The target is a DUF2017 family protein from an Actinomycetota bacterium.

Target sequence: MRRRRQSGPIESNDDGTYTLNLGEYEKEVLTSFTDQLKQLITGDADDPRVRRLFPVAYAQDEEANNEYQRFMREELVASRVAAIDQVTGFLSGHDPITAAELSGLMMTINGLRLVMGTLLDVTDDGAEPEFDDEDDPLAAQWQLYGWLGWFLEWIVDAQASD

Starting nanobody, numbered sequentially along the chain: QVQLVESGGGLVQAGDSLRLSCAASGRTFIPLYLGWFRQAPGKERERVASINLFRGRTDYADSVKGRFTISRDNAKRTLYLQMNTLKPEDTAVYYCAALLPLLGVYWGQGTQVTVSS

The two are predicted to dock like this:
């Protein structure tokens, strides 16, 4: 069975580009989420929501970790901001995107998941809570978290088929 | 920052209709979840109606189904609650809420709806 008959959010093209199969509202939502991510990573360095984006390098030595963060953080932030700006750019259009742009999208989706994982307190052994009420705001955040994971799998699959 | 401002409340008679509005200001306002909640004196805040924008689901509390309609206008960045066939039991302060997935839940200050018999 060919994958093209069950279209996903990313399709590989024969010329090495990729087509985003997202509706206009989905593009608007992703643009808003990537803008929120940009605000967080360029804001307060001690914001607990971004802790998973800047992993501890020296867990047993706070002074050594602080020095690592001081030297490396600017470069990591710049890399993520560049990817976000790229994504915001191509989400506003309908043109196929390049492999480099797809990699930037992957980085951005991963960043969104890391922030949401902190907010939702996701652990290695943690399972999604059961919700009696599907309209609970927390349930909506878990649904988005799962969708971003699904989207990320499609991106990785598209990259492997190249 | 995102700010939410409700309007359209007031004093009405049982059987009347009202339309509540919730205007958003600030940066591009594209929430994951929008909702109307209400709180009567001495009671807990309860959900009235909601939109899960990510999945496109709309839901209502049983007490308002068939009478209330939630809707929104993206261009105006406004959430609405059309309240028909109002009952004295609908008397409450009505709040709108928006969930921005990375920034949290924002609440309006509320608008009073009073339905007299």
């Amino acid at each position: 069975m060919r994958r093209r008959r069950q279209s996903g959010p990313i399709e590989s093209n024969d010329d090495g580009t990729y087509t985003l199969n997202l509706g206009e509202y989905e593009k608007e939502v992703l643009t808003s989420f990537t803008d929120q991510l940009k605000q967080l990573i360029t804001g307060d360095a001690d914001d607990p929501r971004v802790r998973r984006l800047f992993p501890v390098a020296y867990a047993q030595d706070e002074e050594a970790n602080n020095e690592y963060q001081r030297f490396m953080r600017e470069e990591l932030v710049a890399s993520r901001v560049a990817a976000i700006d790229q994504v915001t750019g191509f989400l506003s259009g309908h043109d196929p995107i390049t492999a480099a742009e797809l990699s930037g999208l992957m980085m951005t989706i991963n960043g969104l998941r890391l922030v949401m994982g902190t907010l939702l307190d996701v652990t290695d052994d943690g399972a999604e809570p059961e919700f009696d009420d599907e309209d609970d705001p927390l349930a909506a955040q878990w649904q988005l978290y799962g969708w971003l994971g699904w989207f990320l799998e499609w991106i990785v699959d598209a990259q492997a088929s190249d | 920052q995102v700010q939410l401002v409700e309007s359209g409340g007031g004093l009405v008679q049982a059987g009347d209709s009202l339309r509540l509005s919730c205007a958003a200001s600030g940066r591009t306002f594209i929430p994951l979840y929008l909702g109307w909640f209400r709180q009567a004196p001495g009671k807990e805040r309860e959900r009235v109606a909601s939109i899960n924008l990510f999945r496109g689901r709309t839901d209502y509390a049983d007490s308002v189904k068939g009478r209330f309609t939630i809707s929104r206008d993206n261009a105006k960045r406004t959430l609405y609650l059309q309240m028909n066939t109002l009952k004295p039991e609908d008397t409450a302060v009505y709040y709108c809420a928006a969930l921005l997935p990375l920034l949290g839940v924002y609440w309006g200050q509320g608008t009073q709806v009073t339905v007299s018999s």

All structures and binding outcomes here come from computation, and none has been measured.

Is a nanobody with glycine in place of Leu53 and isoleucine in place of Leu100 an improvement over the starting sequence?

Prediction: No, a step backward. The candidate cannot be placed on the target with confidence. In the parent sequence, Leu53 in CDR2 rests against target Tyr25, while Leu100 in CDR3 only grazes target Gln36. Glycine removes the Tyr25 side-chain contact and may loosen the loop, though either replacement could be responsible.

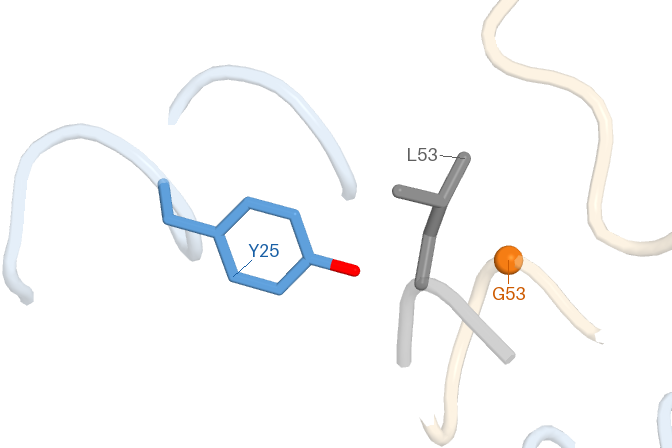
Glycine in place of Leu53 beside target Tyr25, with the old side chain gray, the new residue orange and the target blue. Throughout, dashed lines are the polar contacts of just the one model drawn; the discussion ignores those that don't recur across predictions.

What binding outcome is expected from arginine in place of Gly56 and alanine in place of Pro101?

Prediction: Likely improved. Arg56 gives CDR2 a new contact with target Tyr25. In CDR3, Ala101 still meets target Phe33 but gives up proline's packing against Gln36 and Leu144, and its backbone hydrogen bond moves from target Gln141 to Gln36. The backbone of binder Leu103 also bonds to Gln36, so removing the rigid ring may let the loop settle differently. Neither replacement can be credited alone, and both enter the parent sequence.

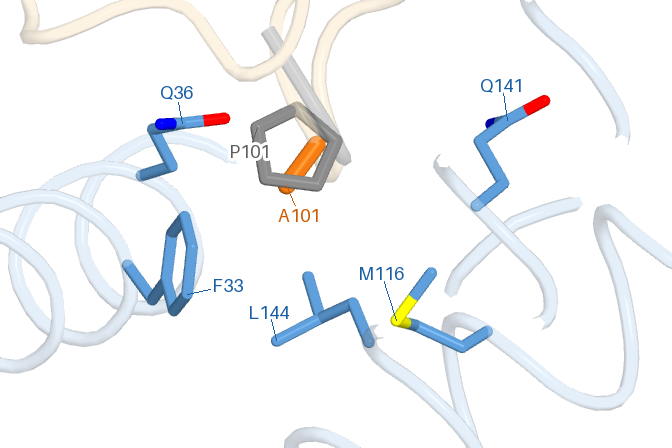
Alanine in place of Pro101, near target Phe33, Gln36, Gln141 and Leu144.

Would aspartate in place of Phe29, with isoleucine in place of Leu99, be a gain or a loss for binding?

Prediction: Seemingly a loss. Phe29 in CDR1 lies against target Asp35 and Gln36, whereas aspartate keeps only Gln36 and may be repelled by Asp35. Ile99 retains leucine's contacts with target Pro137 and Gln141. Elsewhere, binder Ala101 gains a backbone hydrogen bond to target Gln141, and binder Leu103 loses one to target Arg49.

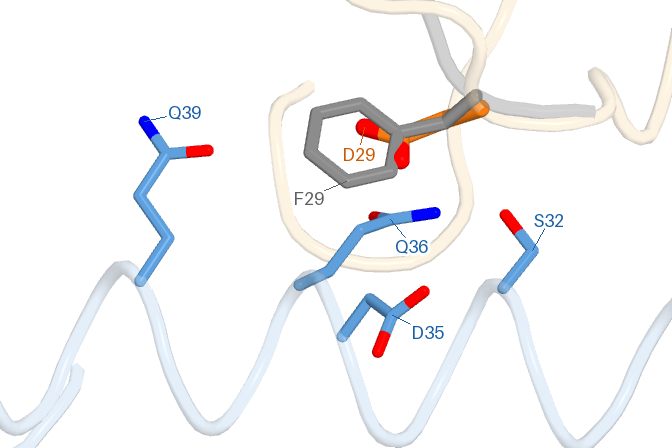
Aspartate in place of Phe29, near target Asp35, Gln36 and Gln39.

Do leucine in place of Ser50 and phenylalanine in place of Gly104 improve on the parent sequence?

Prediction: No, a large step backward. No reliable binding arrangement emerges. Ser50 in CDR2 and Gly104 in CDR3 only brush target Asp135 and Arg49, respectively, so lost contacts explain little. The larger side chains may crowd the interface or distort the loops.

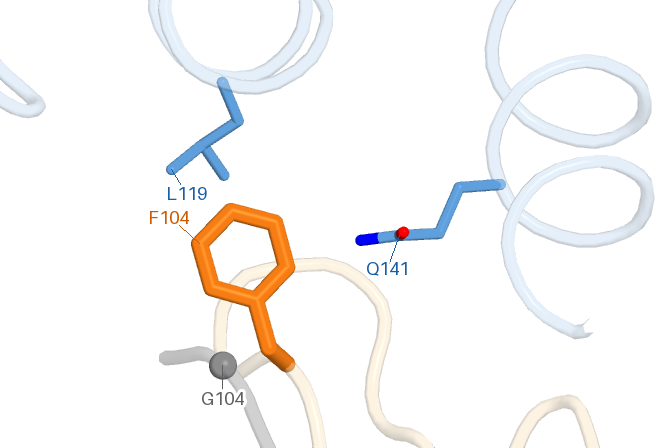
Phenylalanine in place of Gly104, with target Leu119 and Gln141.

How is binding expected to change with isoleucine in place of Phe29 and valine in place of Leu100?

Prediction: Likely impaired. Ile29 makes no lasting contact where the ring met target Asp35 and Gln36, while Val100 skims Gln36 as leucine did. Neighboring binder residues Ile30 and Leu32 also lose contacts, despite gains elsewhere at target Tyr25 and Asp135. A branched side chain may support CDR1 less well than a flat ring.

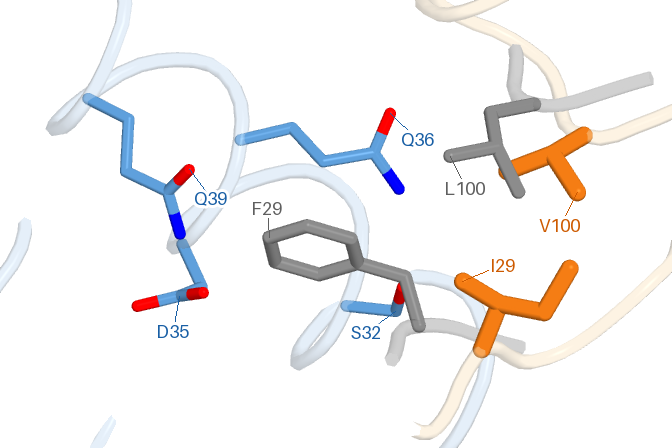
Isoleucine in place of Phe29 and valine in place of Leu100, near target Ser32, Asp35, Gln36 and Gln39.

Does binding gain or lose with tyrosine in place of Phe29 and valine in place of Leu53?

Prediction: Seemingly a gain. Tyr29 keeps the ring against target Asp35 and Gln36 and adds a hydrogen bond to Gln39, a plausible benefit of a hydroxyl on this polar helix face. Val53 preserves the backbone hydrogen bond to target Tyr25, and binder Phe54 now reaches target Val29. Both replacements are carried forward, their separate shares unknown.

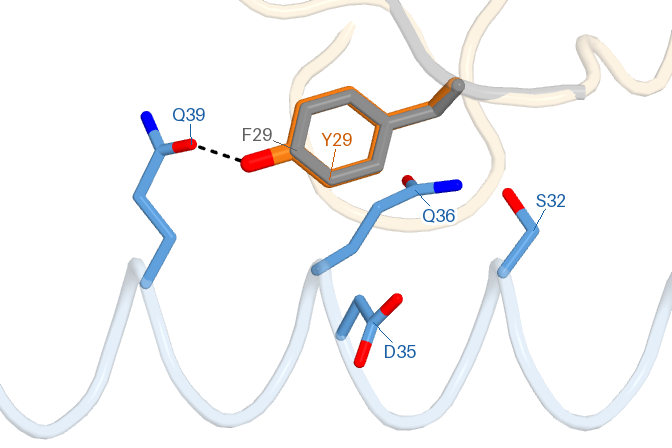
Tyrosine in place of Phe29, near target Asp35, Gln36 and Gln39.

Is a candidate with asparagine in place of both Arg57 and Ala101 an improvement?

Prediction: No, it falls behind the parent sequence. Neutral Asn57 gives up the CDR2 salt bridge to target Asp135, and binder Phe54 slips off target Val29. Asn101 keeps target Phe33, adds Met116 and bonds to Gln141, but loses the backbone bond to Gln36. The new contacts apparently do not make up for the losses.

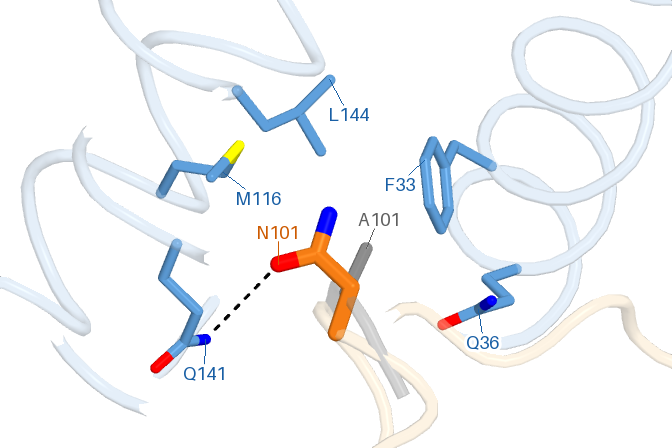
Asparagine in place of Ala101, near target Phe33, Gln36, Met116 and Gln141.

What outcome is expected from leucine in place of both Tyr29 and Phe54?

Prediction: Likely weaker binding. Leu29 retains target Gln36 but loses Asp35 and the hydrogen bond to Gln39. Phe54 spans target Val29, Leu144 and Trp147, of which Leu54 reaches only Leu144. Hydrophobicity alone seems insufficient without the breadth of a ring.

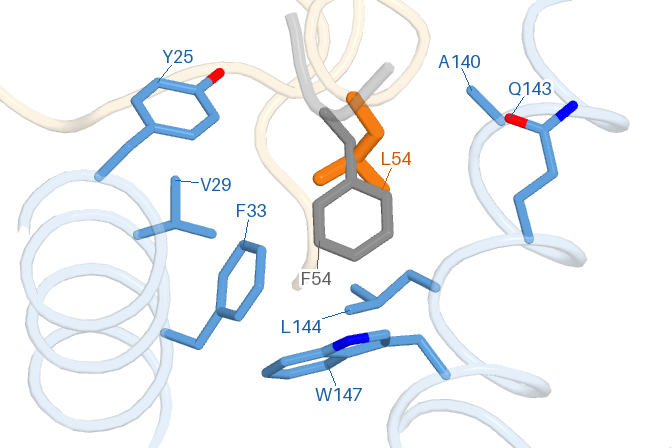
Leucine in place of Phe54, near target Val29, Leu144 and Trp147.

Would lysine in place of Asn52 and leucine in place of Gly104 help or hurt binding?

Prediction: Seemingly a heavy loss. The model finds no dependable fit. Asn52 in CDR2 hydrogen-bonds to target Gln143, a role that the longer, charged lysine may not fill. Position 104, which only brushes target Arg49, again receives bulk in a candidate that fares very poorly, hinting that it needs to stay small.

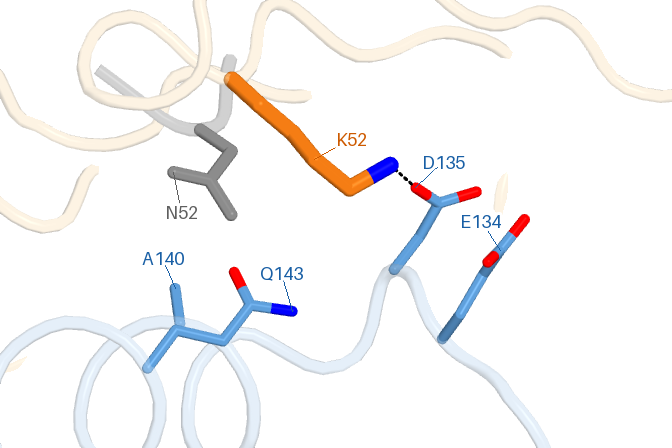
Lysine in place of Asn52, near target Glu134, Asp135 and Gln143.

Do serine in place of Tyr29 and histidine in place of Ile30 make for an improvement?

Prediction: No, a step backward. Ser29 merely grazes target Ser32, abandoning Asp35, Gln36 and Gln39. His30 preserves isoleucine's contacts with target Glu28, Val29 and Ser32 and adds Tyr25, so the missing tyrosine ring is the likelier cause.

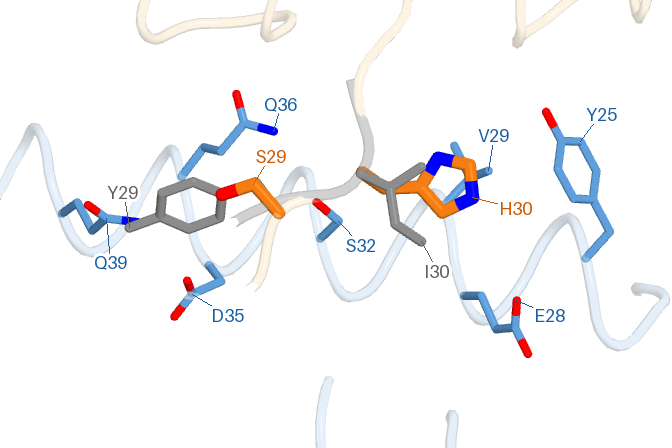
Histidine in place of Ile30 and serine in place of Tyr29, along the target stretch from Tyr25 to Gln39.

What is the expected effect of serine in place of Asn52 and aspartate in place of Leu100?

Prediction: Likely severely impaired binding. The candidate has no trustworthy placement. Serine may be too short to keep asparagine's hydrogen bond to target Gln143. Leu100 hardly meets target Gln36, but it may support CDR3 in a way that a charged side chain cannot.

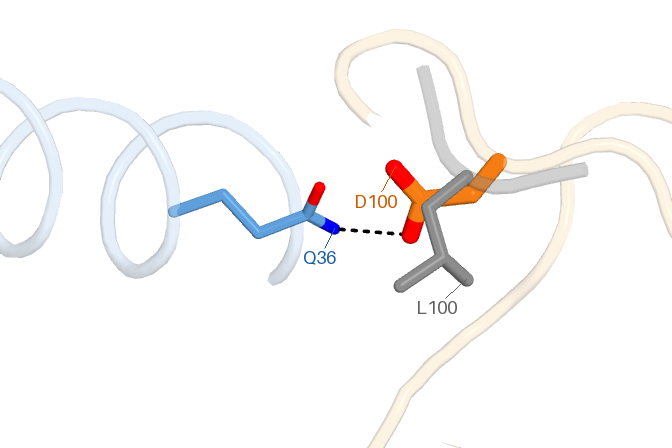
Aspartate in place of Leu100, with target Gln36.

Is it a gain or a loss to put valine in place of Ile30 and glycine in place of Leu103?

Prediction: Seemingly a large loss. Val30 keeps target Glu28 and Ser32 but no longer reaches Val29, and Gly103 forfeits leucine's packing against target Gln36 and Leu40. Binder Tyr29 and Ala101 lose their bonds to target Gln39 and Gln36, though Ala101 gains one to Gln141. Trimming both side chains may unsettle CDR1 and CDR3 together.

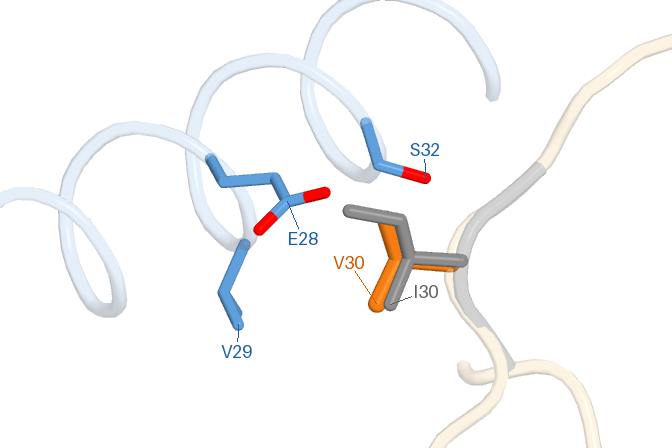
Valine in place of Ile30, near target Glu28, Val29 and Ser32.

Does methionine in place of both Ile30 and Leu32 improve on the parent sequence?

Prediction: No, it falls far behind. Met30 trades packing on target Ser32 for Tyr25, keeping its backbone bond. Met32 retains target Leu144 and gains Phe33, but leaves Ala140 and Gln141. Flexible chains may hold CDR1 less firmly than branched ones, though these exchanges do not readily explain so large a drop.

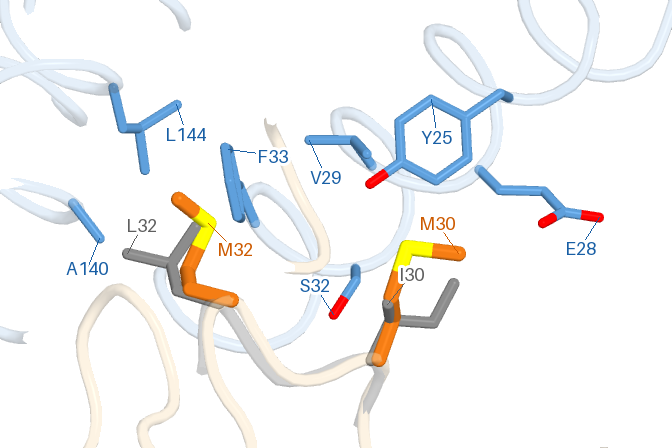
Methionine in place of Ile30 and Leu32, near target Tyr25, Ser32, Phe33, Ala140 and Leu144.

How should binding respond to histidine in place of Arg27 and glutamate in place of Leu102?

Prediction: Likely impaired. His27 loses only a faint contact with target Gln39. Leu102, however, nestles among target Leu37, Leu40, Leu112, Val115 and Met116, with backbone bonds to Gln36 and Arg49, and glutamate keeps only packing on Gln36. The nanobody shifts, and its Tyr29 loses its contacts. Burying a charge in this hydrophobic pocket is probably too costly.

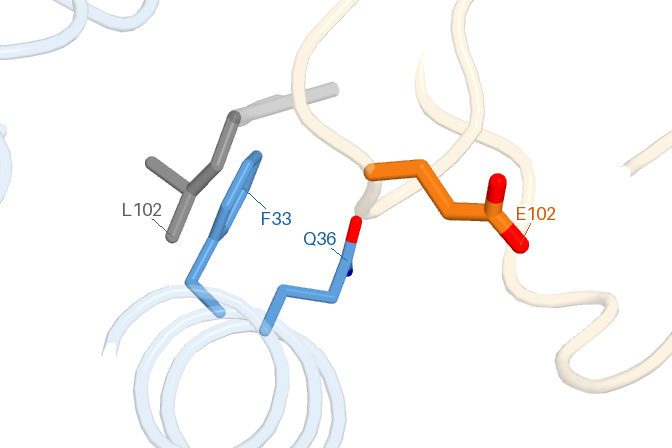
Glutamate in place of Leu102, near target Phe33 and Gln36, with the old binder laid onto the new pose.

Would tryptophan in place of Phe54 and lysine in place of Arg57 be a gain or a loss?

Prediction: Seemingly neither; a wash. Trp54 keeps target Val29 and Trp147 and exchanges Leu144 for Phe33. Lys57 forms a salt bridge with target Glu134 instead of Asp135. Preserving an aromatic ring and a positive charge may be what matters here. The parent sequence stays unchanged.

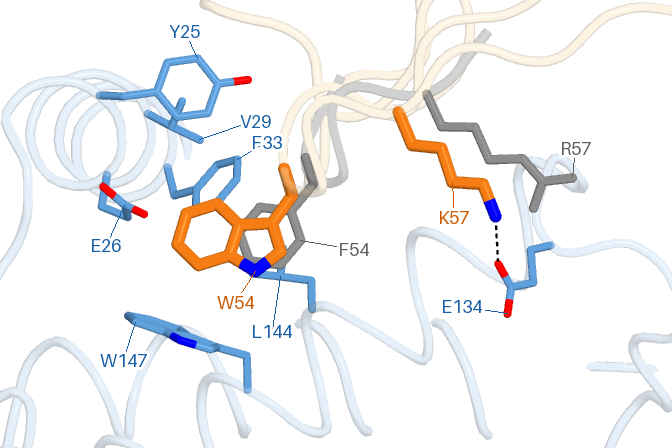
Tryptophan in place of Phe54 and lysine in place of Arg57, near target Val29, Phe33, Glu134 and Trp147.

Is a candidate with lysine in place of Arg27 and methionine in place of Val105 an improvement?

Prediction: Yes, an improvement. Lys27 skims target Gln39 much as arginine did. Met105 in CDR3 reaches target Pro137, where valine had no stable contact, although binder Arg55 leaves target Gln143. The added nonpolar contact is a plausible but untested cause. Both replacements join the parent sequence.

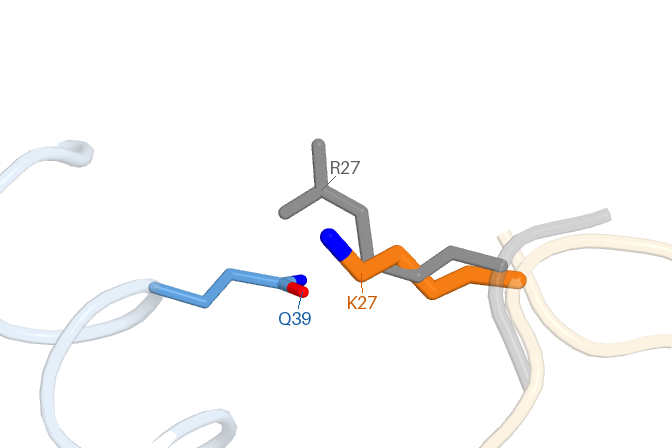
Lysine in place of Arg27, with target Gln39.

What binding outcome is expected from glycine in place of Ile30 and proline in place of Leu100?

Prediction: Likely impaired. Gly30 loses the packing on target Glu28, Val29 and Ser32, and its backbone bond moves from Ser32 to Gln36. Binder Tyr29 also loses its contacts, suggesting that Ile30 helps position it. Pro100 remains only lightly in touch with target Gln36, but could alter the shape of CDR3.

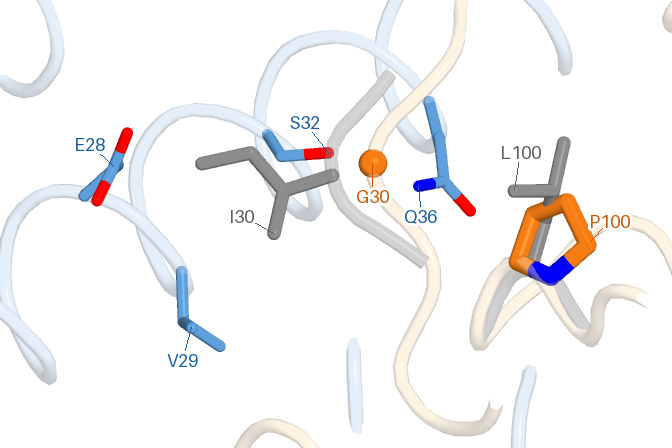
Glycine in place of Ile30 and proline in place of Leu100, near target Glu28, Val29, Ser32 and Gln36.

Does binding gain or lose with leucine in place of Arg56 and tyrosine in place of Leu102?

Prediction: Seemingly a loss. Leu56 gives up a salt bridge to target Glu26 and most contact with Tyr25, and binder Arg57 loses its bridge to target Asp135. Tyr102 leaves target Leu37 and Leu40 but adds Phe33, Met116, Leu144 and a hydrogen bond to the Leu112 backbone. The pocket seems able to admit a ring, so the lost charge pairs may be the greater cost.

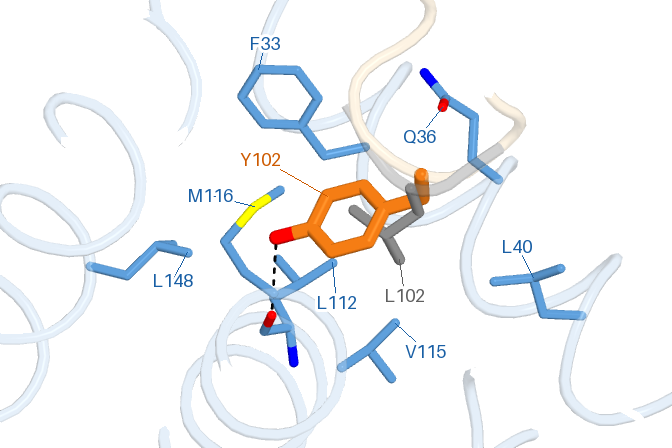
Tyrosine in place of Leu102, among target Phe33, Leu40, Leu112, Val115 and Met116.

The best design overall carries the replacements Lys27, Tyr29, Val53, Arg56, Ala101 and Met105. It has a confidently modelled interface and is predicted to bind far better than the starting nanobody.

Its sequence: QVQLVESGGGLVQAGDSLRLSCAASGKTYIPLYLGWFRQAPGKERERVASINVFRRRTDYADSVKGRFTISRDNAKRTLYLQMNTLKPEDTAVYYCAALLALLGMYWGQGTQVTVSS

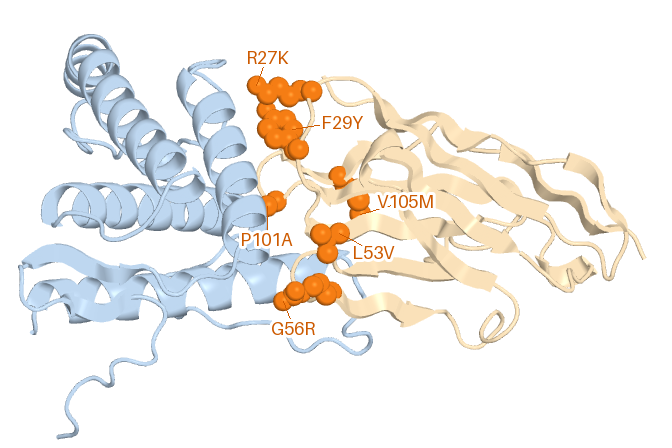
The whole final complex, with the target pale blue, the binder pale orange and the side chains that differ from the start as orange spheres.

The predictions favor a hydrophobic CDR3 tip, with binder Leu102 in the target's Leu37, Leu40, Leu112 and Val115 pocket, Leu103 against target Leu40, and alanine at 101 bonding through its backbone to target Gln36. Binder Leu99 and Met105 cover target Pro137. In CDR1, they favor a ring at 29, preferably tyrosine to reach target Gln39, along with isoleucine at 30 and leucine at 32. In CDR2, they favor Asn52 bonding to target Gln143, an aromatic residue at 54 against target Val29 and Trp147, and positive charges at 56 and 57 facing target Glu26 and the acidic loop around Asp135.

They disfavor a negative charge at binder position 102, nonaromatic residues at 29 or 54, trimming 30 or 103, and bulk at 104, and no candidate that replaces Leu100 is predicted to gain. Because every candidate carries two replacements, each single-position preference remains an inference.